Researcher: The site on D,D-heptose 1,7-bisphosphate phosphatase from Desulfobacterales mixes aromatic rings with charged side chains, so a binder has to cover greasy surface while giving nearby charges suitable partners. We start from an 87-residue minibinder.

Target: MPITTVFIDRDGVINQDSPHYIKTVDEFHFLPRSPEAFALLKAHGLSAMVITNQSVIGRGWVTRKTLSAIFDKMTAGIEAAGGSVDGIFFCPHTPDDGCACRKPKPGLIHDACNTHGIDPASSAMIGDSAKDILCGKAAGCAATVLVRTGTPDKALAALDAEGQRPDHVADTLFDAVRWVLDTLGS

Starting binder: SEEEKKELLEFLKILEKFMAERKKNKDDKKDKKPKLTPKQQKAQFYLFEKVSEYSKKNGDEEDIDYDDYSNDEFDETLIKKIKKYLQ

This is the structural model for those sequences.
Amino acid sequence: MPITTVFIDRDGVINQDSPHYIKTVDEFHFLPRSPEAFALLKAHGLSAMVITNQSVIGRGWVTRKTLSAIFDKMTAGIEAAGGSVDGIFFCPHTPDDGCACRKPKPGLIHDACNTHGIDPASSAMIGDSAKDILCGKAAGCAATVLVRTGTPDKALAALDAEGQRPDHVADTLFDAVRWVLDTLGS
Amino acid sequence: SEEEKKELLEFLKILEKFMAERKKNKDDKKDKKPKLTPKQQKAQFYLFEKVSEYSKKNGDEEDIDYDDYSNDEFDETLIKKIKKYLQ
């Protein structure tokens, strides 16, 4: 079944992550070639959906207005490189909230699939943490890719403890997109 | 610094009070977990920012992913770290 859609984590994949959270527009910084990865997906006719946990909302540290502005900066930078963001799905919750959407639960991917008419078996999930890989697997994505731009040893150790592995490990988002296109594209 | 220390102690008291209230609420027959109030959120944010600042200054940053913490785990960790820095 040909891949039509890539689900992409934001922090540690598209932009530099921070142990202090990304709380303002100025704190958002693209990782190298992240916008170009979206451009490459667009050039090959694949949809790109952003899937992100944003507990800063539930913690009350960031307003939805500010988060929207951060997403606008992200989208604008991607568009300037010739890419597009075809959807943004985020979980505003903390672990205490017991929601259905916080990764590793698959709710955000399910929401994206329902909204856009996507078969998860025609998709891949790209992330930097064990939560992302587990989320993609739980949603039934055809492939999961771990990028090394987060904390890859921690992610792999956590996955190993769950008896799981990503289908591929790539150095960056751009490399992950190349792998998806080369391996799963038609 | 003495003014900052006084402010830290006030926020610590606030956070400890909220933790105690959450512990009492676990014993109640309620269908929903209580959400953080704006006062709880502000106290948590203030102390988190201070822990981050002091960890950088003292060179003892730990690789802790606070995003996975429950509110009790988060608050307990913040209180422990702040008390360490106030010694």
């Amino acid at each position: 079944m040909p891949i039509t859609t890539v689900f992409i984590d934001r922090d540690g994949v598209i932009n530099q992550d921070s142990p202090h959270y990304i709380k303002t527009v100025d704190e958002f910084h693209f990782l190298p070639r992240s916008p170009e990865a979206f451009a490459l997906l667009k050039a090959h006719g694949l949809s790109a959906m952003v899937i992100t946990n944003q507990s800063v909302i539930g913690r009350g540290w960031v307003t939805r207005k500010t988060l929207s502005a951060i997403f606008d900066k992200m989208t604008a930078g991607i568009e300037a490189a010739g890419g597009s963001v075809d959807g943004i799905f985020f979980c505003p919750h903390t672990p205490d909230d017991g929601c259905a959407c916080r990764k590793p639960k698959p709710g955000l991917i399910h929401d994206a699939c329902n909204t856009h008419g996507i078969d998860p078996a025609s998709s891949a999930m790209i992330g930097d943490s064990a939560k992302d890989i587990l989320c993609g697997k739980a949603a039934g994505c055809a492939a999961t890719v771990l990028v090394r731009t987060g904390t890859p040893d921690k992610a792999l150790a956590a996955l190993d403890a769950e008896g799981q592995r990503p289908d591929h490990v790539a150095d960056t988002l751009f490399d992950a997109v190349r792998w998806v296109l080369d391996t799963l594209g038609s | 610094s003495e003014e900052e220390k006084k402010e830290l102690l006030e926020f610590l008291k606030i956070l400890e009070k909220f933790m105690a209230e959450r512990k009492k609420n676990k014993d109640d027959k309620k269908d929903k977990k209580p959400k953080l109030t704006p006062k709880q959120q502000k106290a948590q944010f203030y102390l988190f920012e201070k822990v981050s600042e002091y960890s950088k200054k003292n060179g003892d940053e730990e690789d802790i992913d606070y995003d996975d913490y429950s509110n009790d785990e988060f608050d307990e960790t913040l209180i422990k770290k702040i008390k360490k820095y106030l010694q």

Modeller: All structures and outcomes here are computed, not measured. Initially, the binder's second helix lies against target His20, Tyr21, Lys23 and Trp61. Binder Asp67 and Asp68, in the following loop, pair with target Arg102 and Lys131, and the third helix reaches target Asp96. Each round mutates the template, the best design so far.

Researcher: Is the S52M+S70T variant a stronger binder?

Modeller: Yes, it is predicted to be stronger, and it becomes the template. In the second helix, binder Ser52 hydrogen-bonds to target His20; methionine gives up that bond but packs against both His20 and Pro19. In the loop, binder Thr70 rests on target Asp96, which serine only grazed. Added packing may explain the gain, though neither mutation is tested alone.

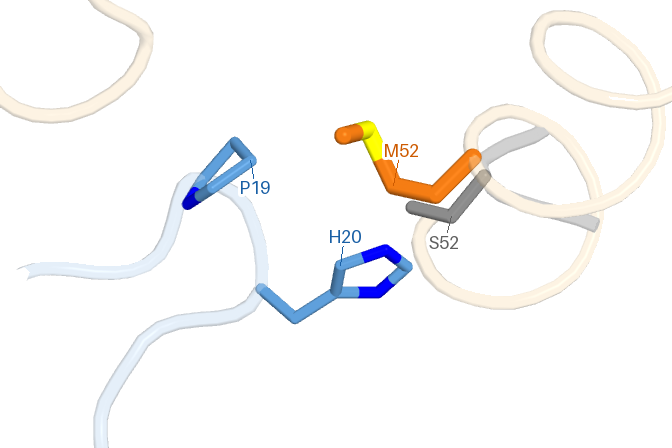
S52M beside target Pro19 and His20, with the old side chain gray, the new one orange and target residues blue. These views use one predicted model apiece and draw its polar contacts as dashes; only those that persist from model to model count as bonds in the text.

Researcher: What's the verdict on F48W+T70R?

Modeller: Strongly unfavourable, with much weaker predicted binding. Binder Phe48 sits against target His20, Tyr21 and Trp61; tryptophan keeps these and adds target Lys23. Binder Arg70 loses threonine's packing on target Asp96 without forming a salt bridge, and binder Asp72 now lies near that same acid. Charge repulsion or the bulkier ring could be responsible.

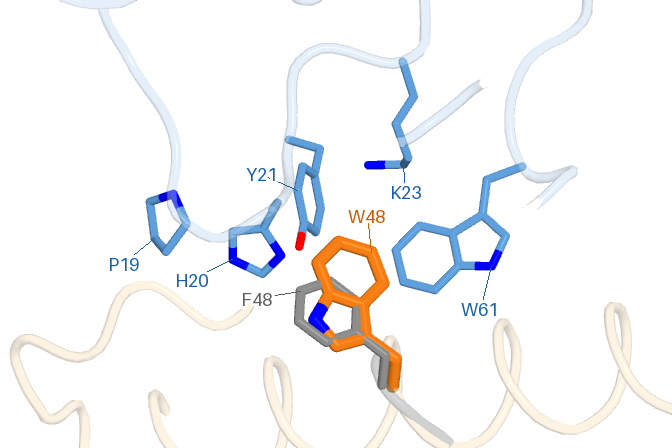
F48W with target Pro19, His20, Tyr21, Lys23 and Trp61.

Researcher: Is complex formation favoured or disfavoured by F45L+D65E?

Modeller: Heavily disfavoured in the prediction. Binder Phe45 packs against target Lys23 and Trp61, while Asp65 in the binder's loop only skims target Lys131 and Lys154. The variant cannot be placed reliably on the target, so there are no new contacts to explain the drop.

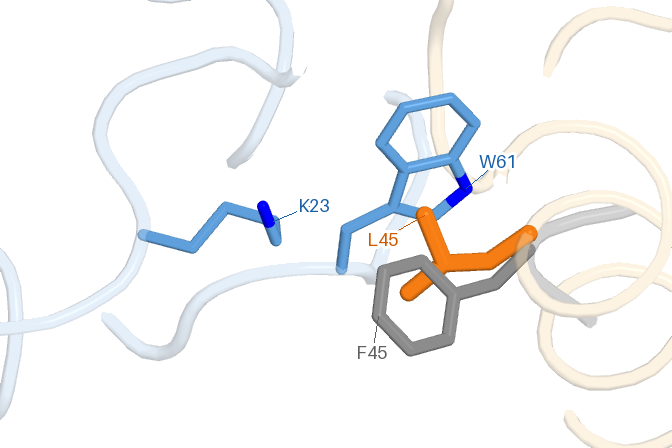
F45L near target Lys23 and Trp61, with the variant laid onto the earlier design's pose.

Researcher: If L8I+F45L were built, would it beat the template?

Modeller: Most likely, yes, by the prediction, and both mutations carry forward. Binder Leu45 covers target Lys23 and Trp61 as phenylalanine did, while position 8, in the first helix, stays off the target. Hydrogen bonds appear from binder Glu49 to target His20 and from binder Asp67 to target Tyr21. Since leucine works here, D65E is the likelier cause of the previous drop.

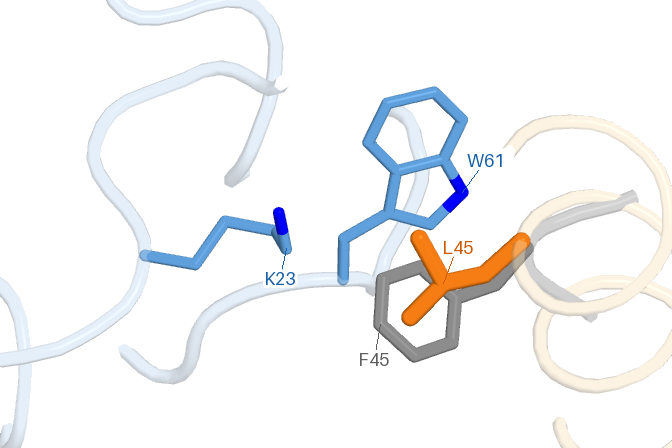
F45L with target Lys23 and Trp61.

Researcher: How does K33N+F74E affect recognition of the target?

Modeller: Predicted recognition suffers. Binder loop position 33 hardly reaches target Asp96 either way. In the third helix, binder Phe74 packs on target Arg59 and Trp61; glutamate trades that for a salt bridge to Arg59, and binder Gln44 loses its hydrogen bond to Trp61. An exposed ion pair may be poor compensation for nonpolar cover.

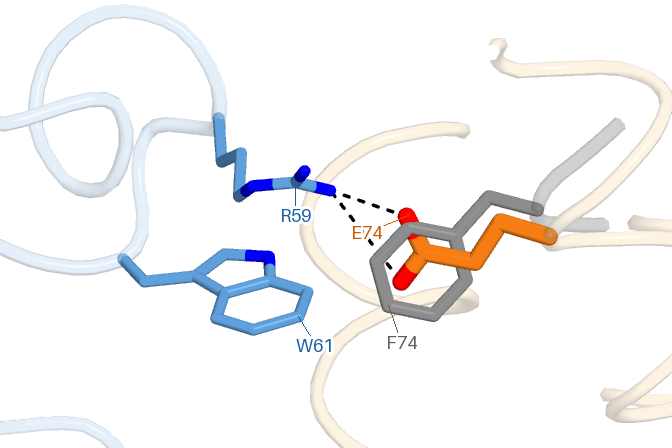
F74E with target Arg59 and Trp61.

Researcher: Does K17E+D68E make a stronger binder?

Modeller: No, it is expected to bind about as well, so the template stays. Binder position 17, in the first helix, has no lasting target contact. Binder Glu68 keeps aspartate's salt bridges to target Arg102 and Lys131, suggesting that either acid can reach them.

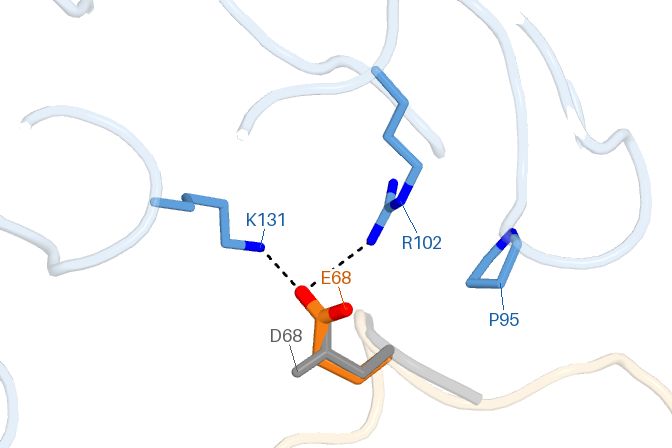
D68E with target Pro95, Arg102 and Lys131.

Researcher: What's the verdict on M52H+Y66A?

Modeller: Unfavourable, with weaker modelled binding. Binder His52 still packs on target Pro19 and His20. Binder Ala66 keeps tyrosine's backbone bond to target Arg59 and adds contact with target Tyr21. However, binder Gln44 leaves target Trp61, and binder Glu49 loses its bond to His20. Those losses may outweigh the gains.

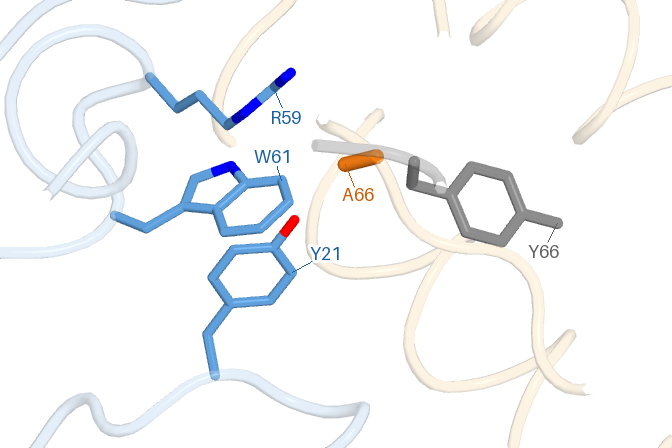
Y66A with target Tyr21, Arg59 and Trp61.

Researcher: Does D63N+D67E favour or disfavour the complex?

Modeller: The prediction disfavours it. In the binder's loop, neutral Asn63 loses aspartate's salt bridge to target Lys154. Binder Asp67 engages target Tyr21, Ser55, Arg102 and Lys131; glutamate keeps Ser55 and Arg102 and touches Asn53, but drops Tyr21 and Lys131. The longer acid seems to fit this polar network less well, although it shares the round with a lost charge.

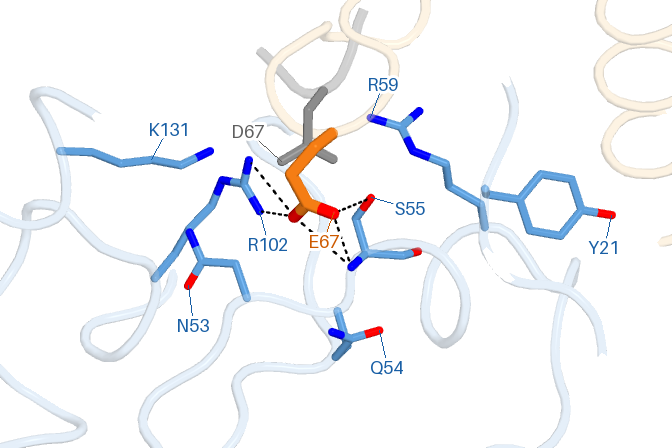
D67E with target Tyr21, Asn53, Gln54, Ser55, Arg59, Arg102 and Lys131.

Researcher: Would N71M+F74Q, if built, beat the template?

Modeller: Probably not; it is predicted to fall short. In the third helix, binder Asn71 hydrogen-bonds to target Arg59 and Asp96 through its amide, which methionine lacks, leaving only the backbone bond to Asp96. Binder Gln74 still touches target Trp61 but replaces phenylalanine's packing on Arg59 with a hydrogen bond. Either exchange could be costly.

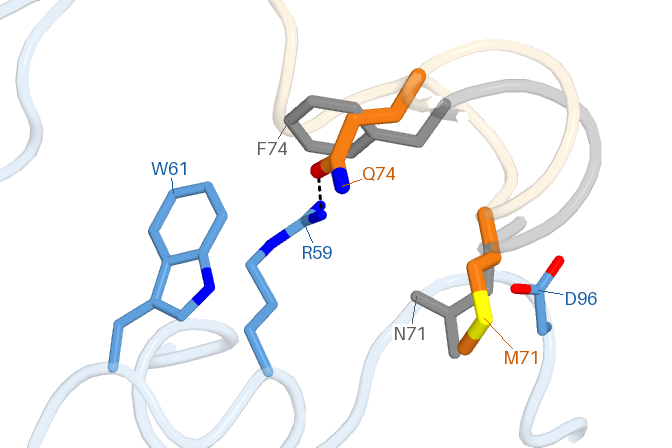
N71M and F74Q with target Arg59, Trp61 and Asp96.

Researcher: What does Y69L+F74L do to recognition?

Modeller: Recognition improves in the model, and this becomes the template. Binder loop position 69 bonds to target Arg59 through its backbone, which leucine preserves. Binder Leu74 packs on Arg59 and Trp61 as phenylalanine did, so nonpolar character may matter more there than a ring. Binder Gln41 gains a bond to the Arg59 backbone, while binder Asp63 loses target Lys154. These contacts don't clearly explain the gain.

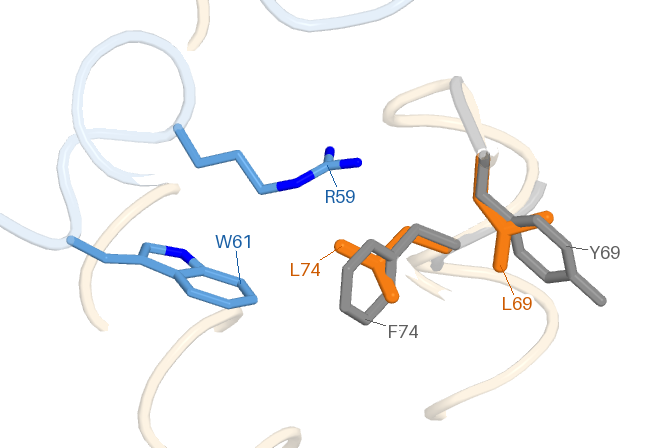
F74L and Y69L with target Arg59 and Trp61.

Researcher: Is K29G+Y54I a stronger binder?

Modeller: No, predicted binding is about the same, and the template is kept. Neither binder position, 29 in a loop or 54 in the second helix, holds the target before or after. Binder Asn71 stops packing on target Asp96, at no apparent cost.

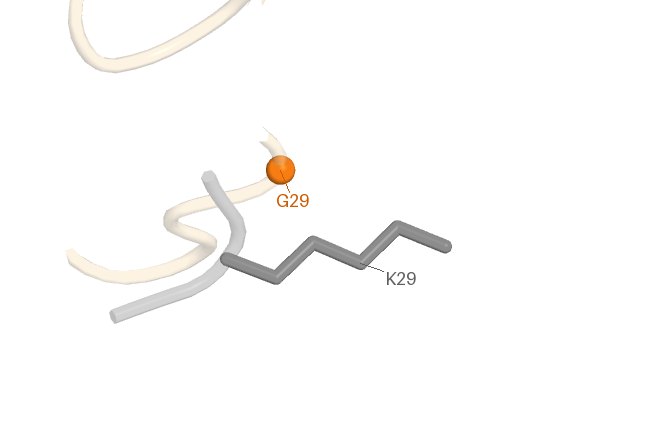
K29G, with no target residue close enough to be drawn.

Researcher: And the verdict on K42Q+D68E?

Modeller: Neutral, with computed binding essentially unchanged, so neither is adopted. Binder position 42, in the second helix, makes no consistent target contact. Binder Glu68 again preserves the salt bridges to target Arg102 and Lys131, supporting the idea that length matters little there.

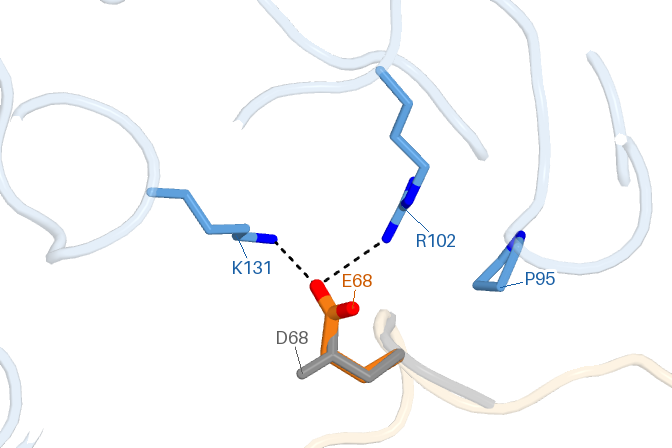
D68E beside target Pro95, Arg102 and Lys131.

Researcher: Is complex formation favoured by E10K+P34L?

Modeller: It is predicted to be about unaffected, and the template stands. Binder positions 10, in the first helix, and 34, in a loop, remain off the interface. Binder Asp63 regains target Lys154 without evident benefit.

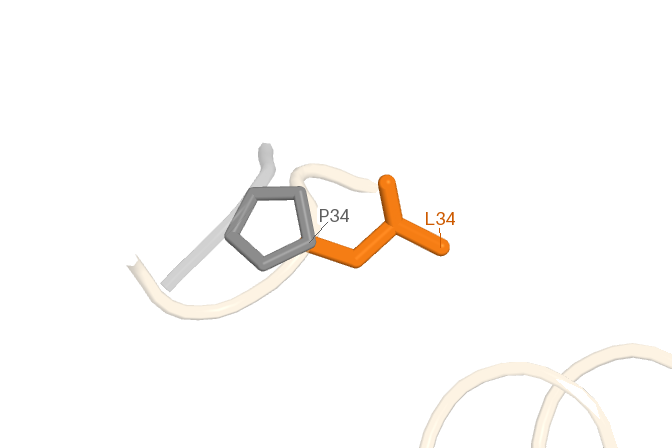
P34L, with no target residue near enough to be shown.

Researcher: Assuming K23E+K39E were built, would it beat the template?

Modeller: Probably not; they are modelled as even, so we keep the template. These are the binder's own Lys23 and Lys39, in its first and second helices. Neither they nor the glutamates engage the target, which probably explains why reversing their charges matters so little.

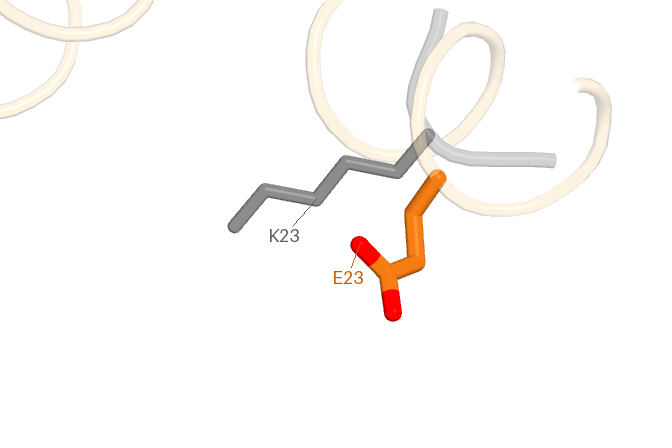
Binder mutation K23E, with no target residue close enough to be drawn.

Researcher: How does recognition respond to L45Y+F48K?

Modeller: It is predicted to suffer. Binder Tyr45 keeps leucine's packing and adds a hydrogen bond to target Lys23, but binder Glu49 loses its salt bridge to that lysine. Binder Lys48 bonds to the backbone of target Pro19 and still touches Tyr21 and Trp61, yet gives up phenylalanine's packing on His20. A charged chain plausibly suits this aromatic patch less well.

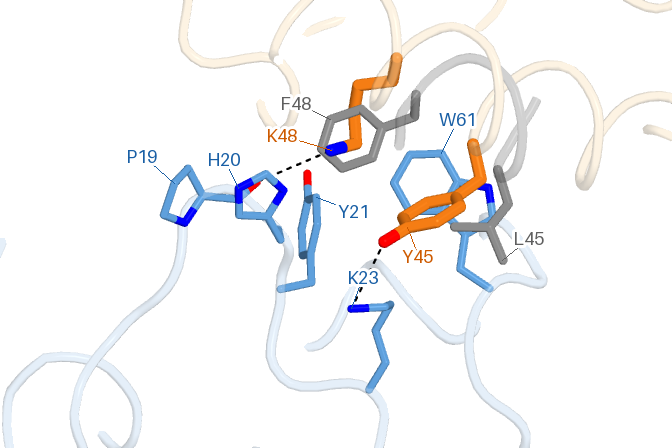
F48K and L45Y with target Pro19, His20, Tyr21, Lys23 and Trp61.

Researcher: Is the L45K+E53D variant stronger?

Modeller: No, it is expected to bind about as well, and is not carried forward. Binder Lys45 packs on target Lys23 and Trp61, presumably using its hydrocarbon stem much like leucine, and bonds to the Trp61 backbone. Binder position 53, further along the helix, only brushes target His20 with either acid.

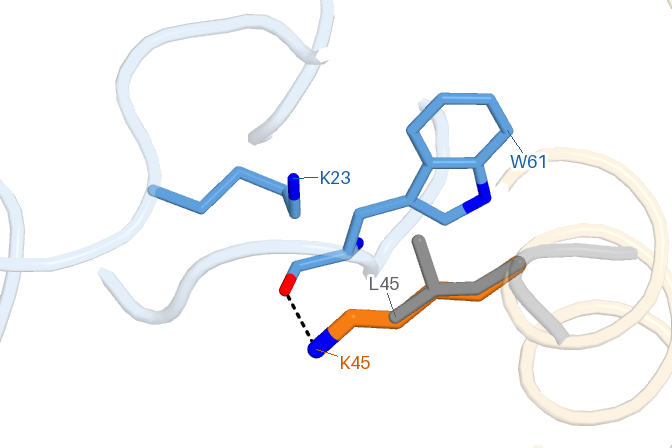
L45K with target Lys23 and Trp61.

Researcher: What's the verdict on F48Y+D67P?

Modeller: Very unfavourable, with far weaker predicted binding and no dependable placement on the target. Binder Pro67 lacks both the carboxylate that engaged target Arg102 and Lys131 and a backbone NH, and it constrains the loop. That looks more disruptive than adding a hydroxyl to binder Phe48 among the target's rings, but the effects aren't separated.

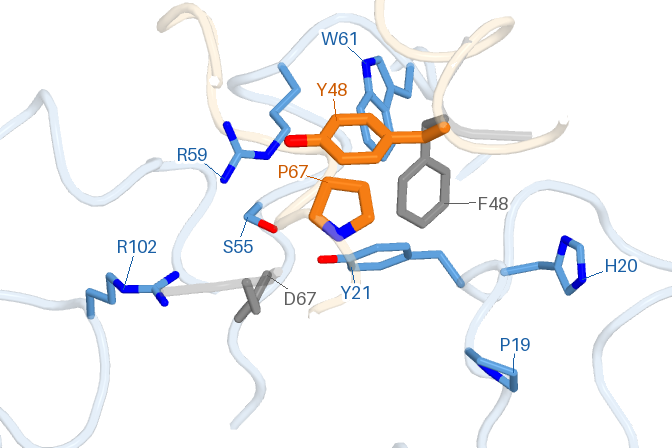
D67P and F48Y with target Pro19, His20, Tyr21, Ser55, Arg59, Trp61 and Arg102, the variant laid onto the earlier design's pose.

Researcher: Which design comes out best overall?

Modeller: The template from round ten, carrying L8I+F45L+S52M+Y69L+S70T+F74L. It is predicted to bind far better than the start, with a confidently modelled interface.

Final binder: SEEEKKEILEFLKILEKFMAERKKNKDDKKDKKPKLTPKQQKAQLYLFEKVMEYSKKNGDEEDIDYDDLTNDELDETLIKKIKKYLQ

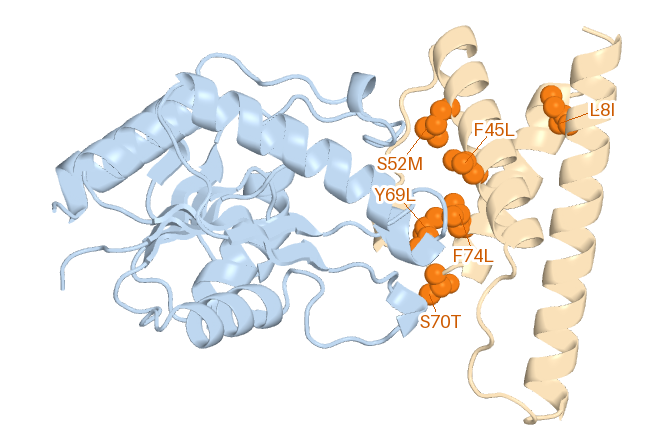
The whole final complex, with the target pale blue, the binder pale orange and side chains that differ from the start as orange spheres.

Researcher: So what does this target want from a binder?

Modeller: The predictions favour nonpolar cover beside a well-fitted polar network, though paired mutations make individual preferences inferences. For the cover, they favour binder Phe48 against target His20, Tyr21 and Trp61, Met52 over Pro19 and His20, and Leu74 on Arg59 and Trp61. Binder position 45 is more forgiving, accepting leucine or lysine.

For the network, they favour binder Asp67 and either acid at 68 facing target Arg102 and Lys131, with binder Thr70 and Asn71 at target Asp96. Binder Gln41 and the backbone at 66 and 69 hold target Arg59, binder Gln44 holds target Trp61, and binder Glu49 links target His20 and Lys23.

They argue against replacing binder Phe48, Asp67 or Asn71, lengthening Asp65, or putting arginine at 70 or a polar side chain at 74. Changing surface charges away from the interface is predicted to offer little.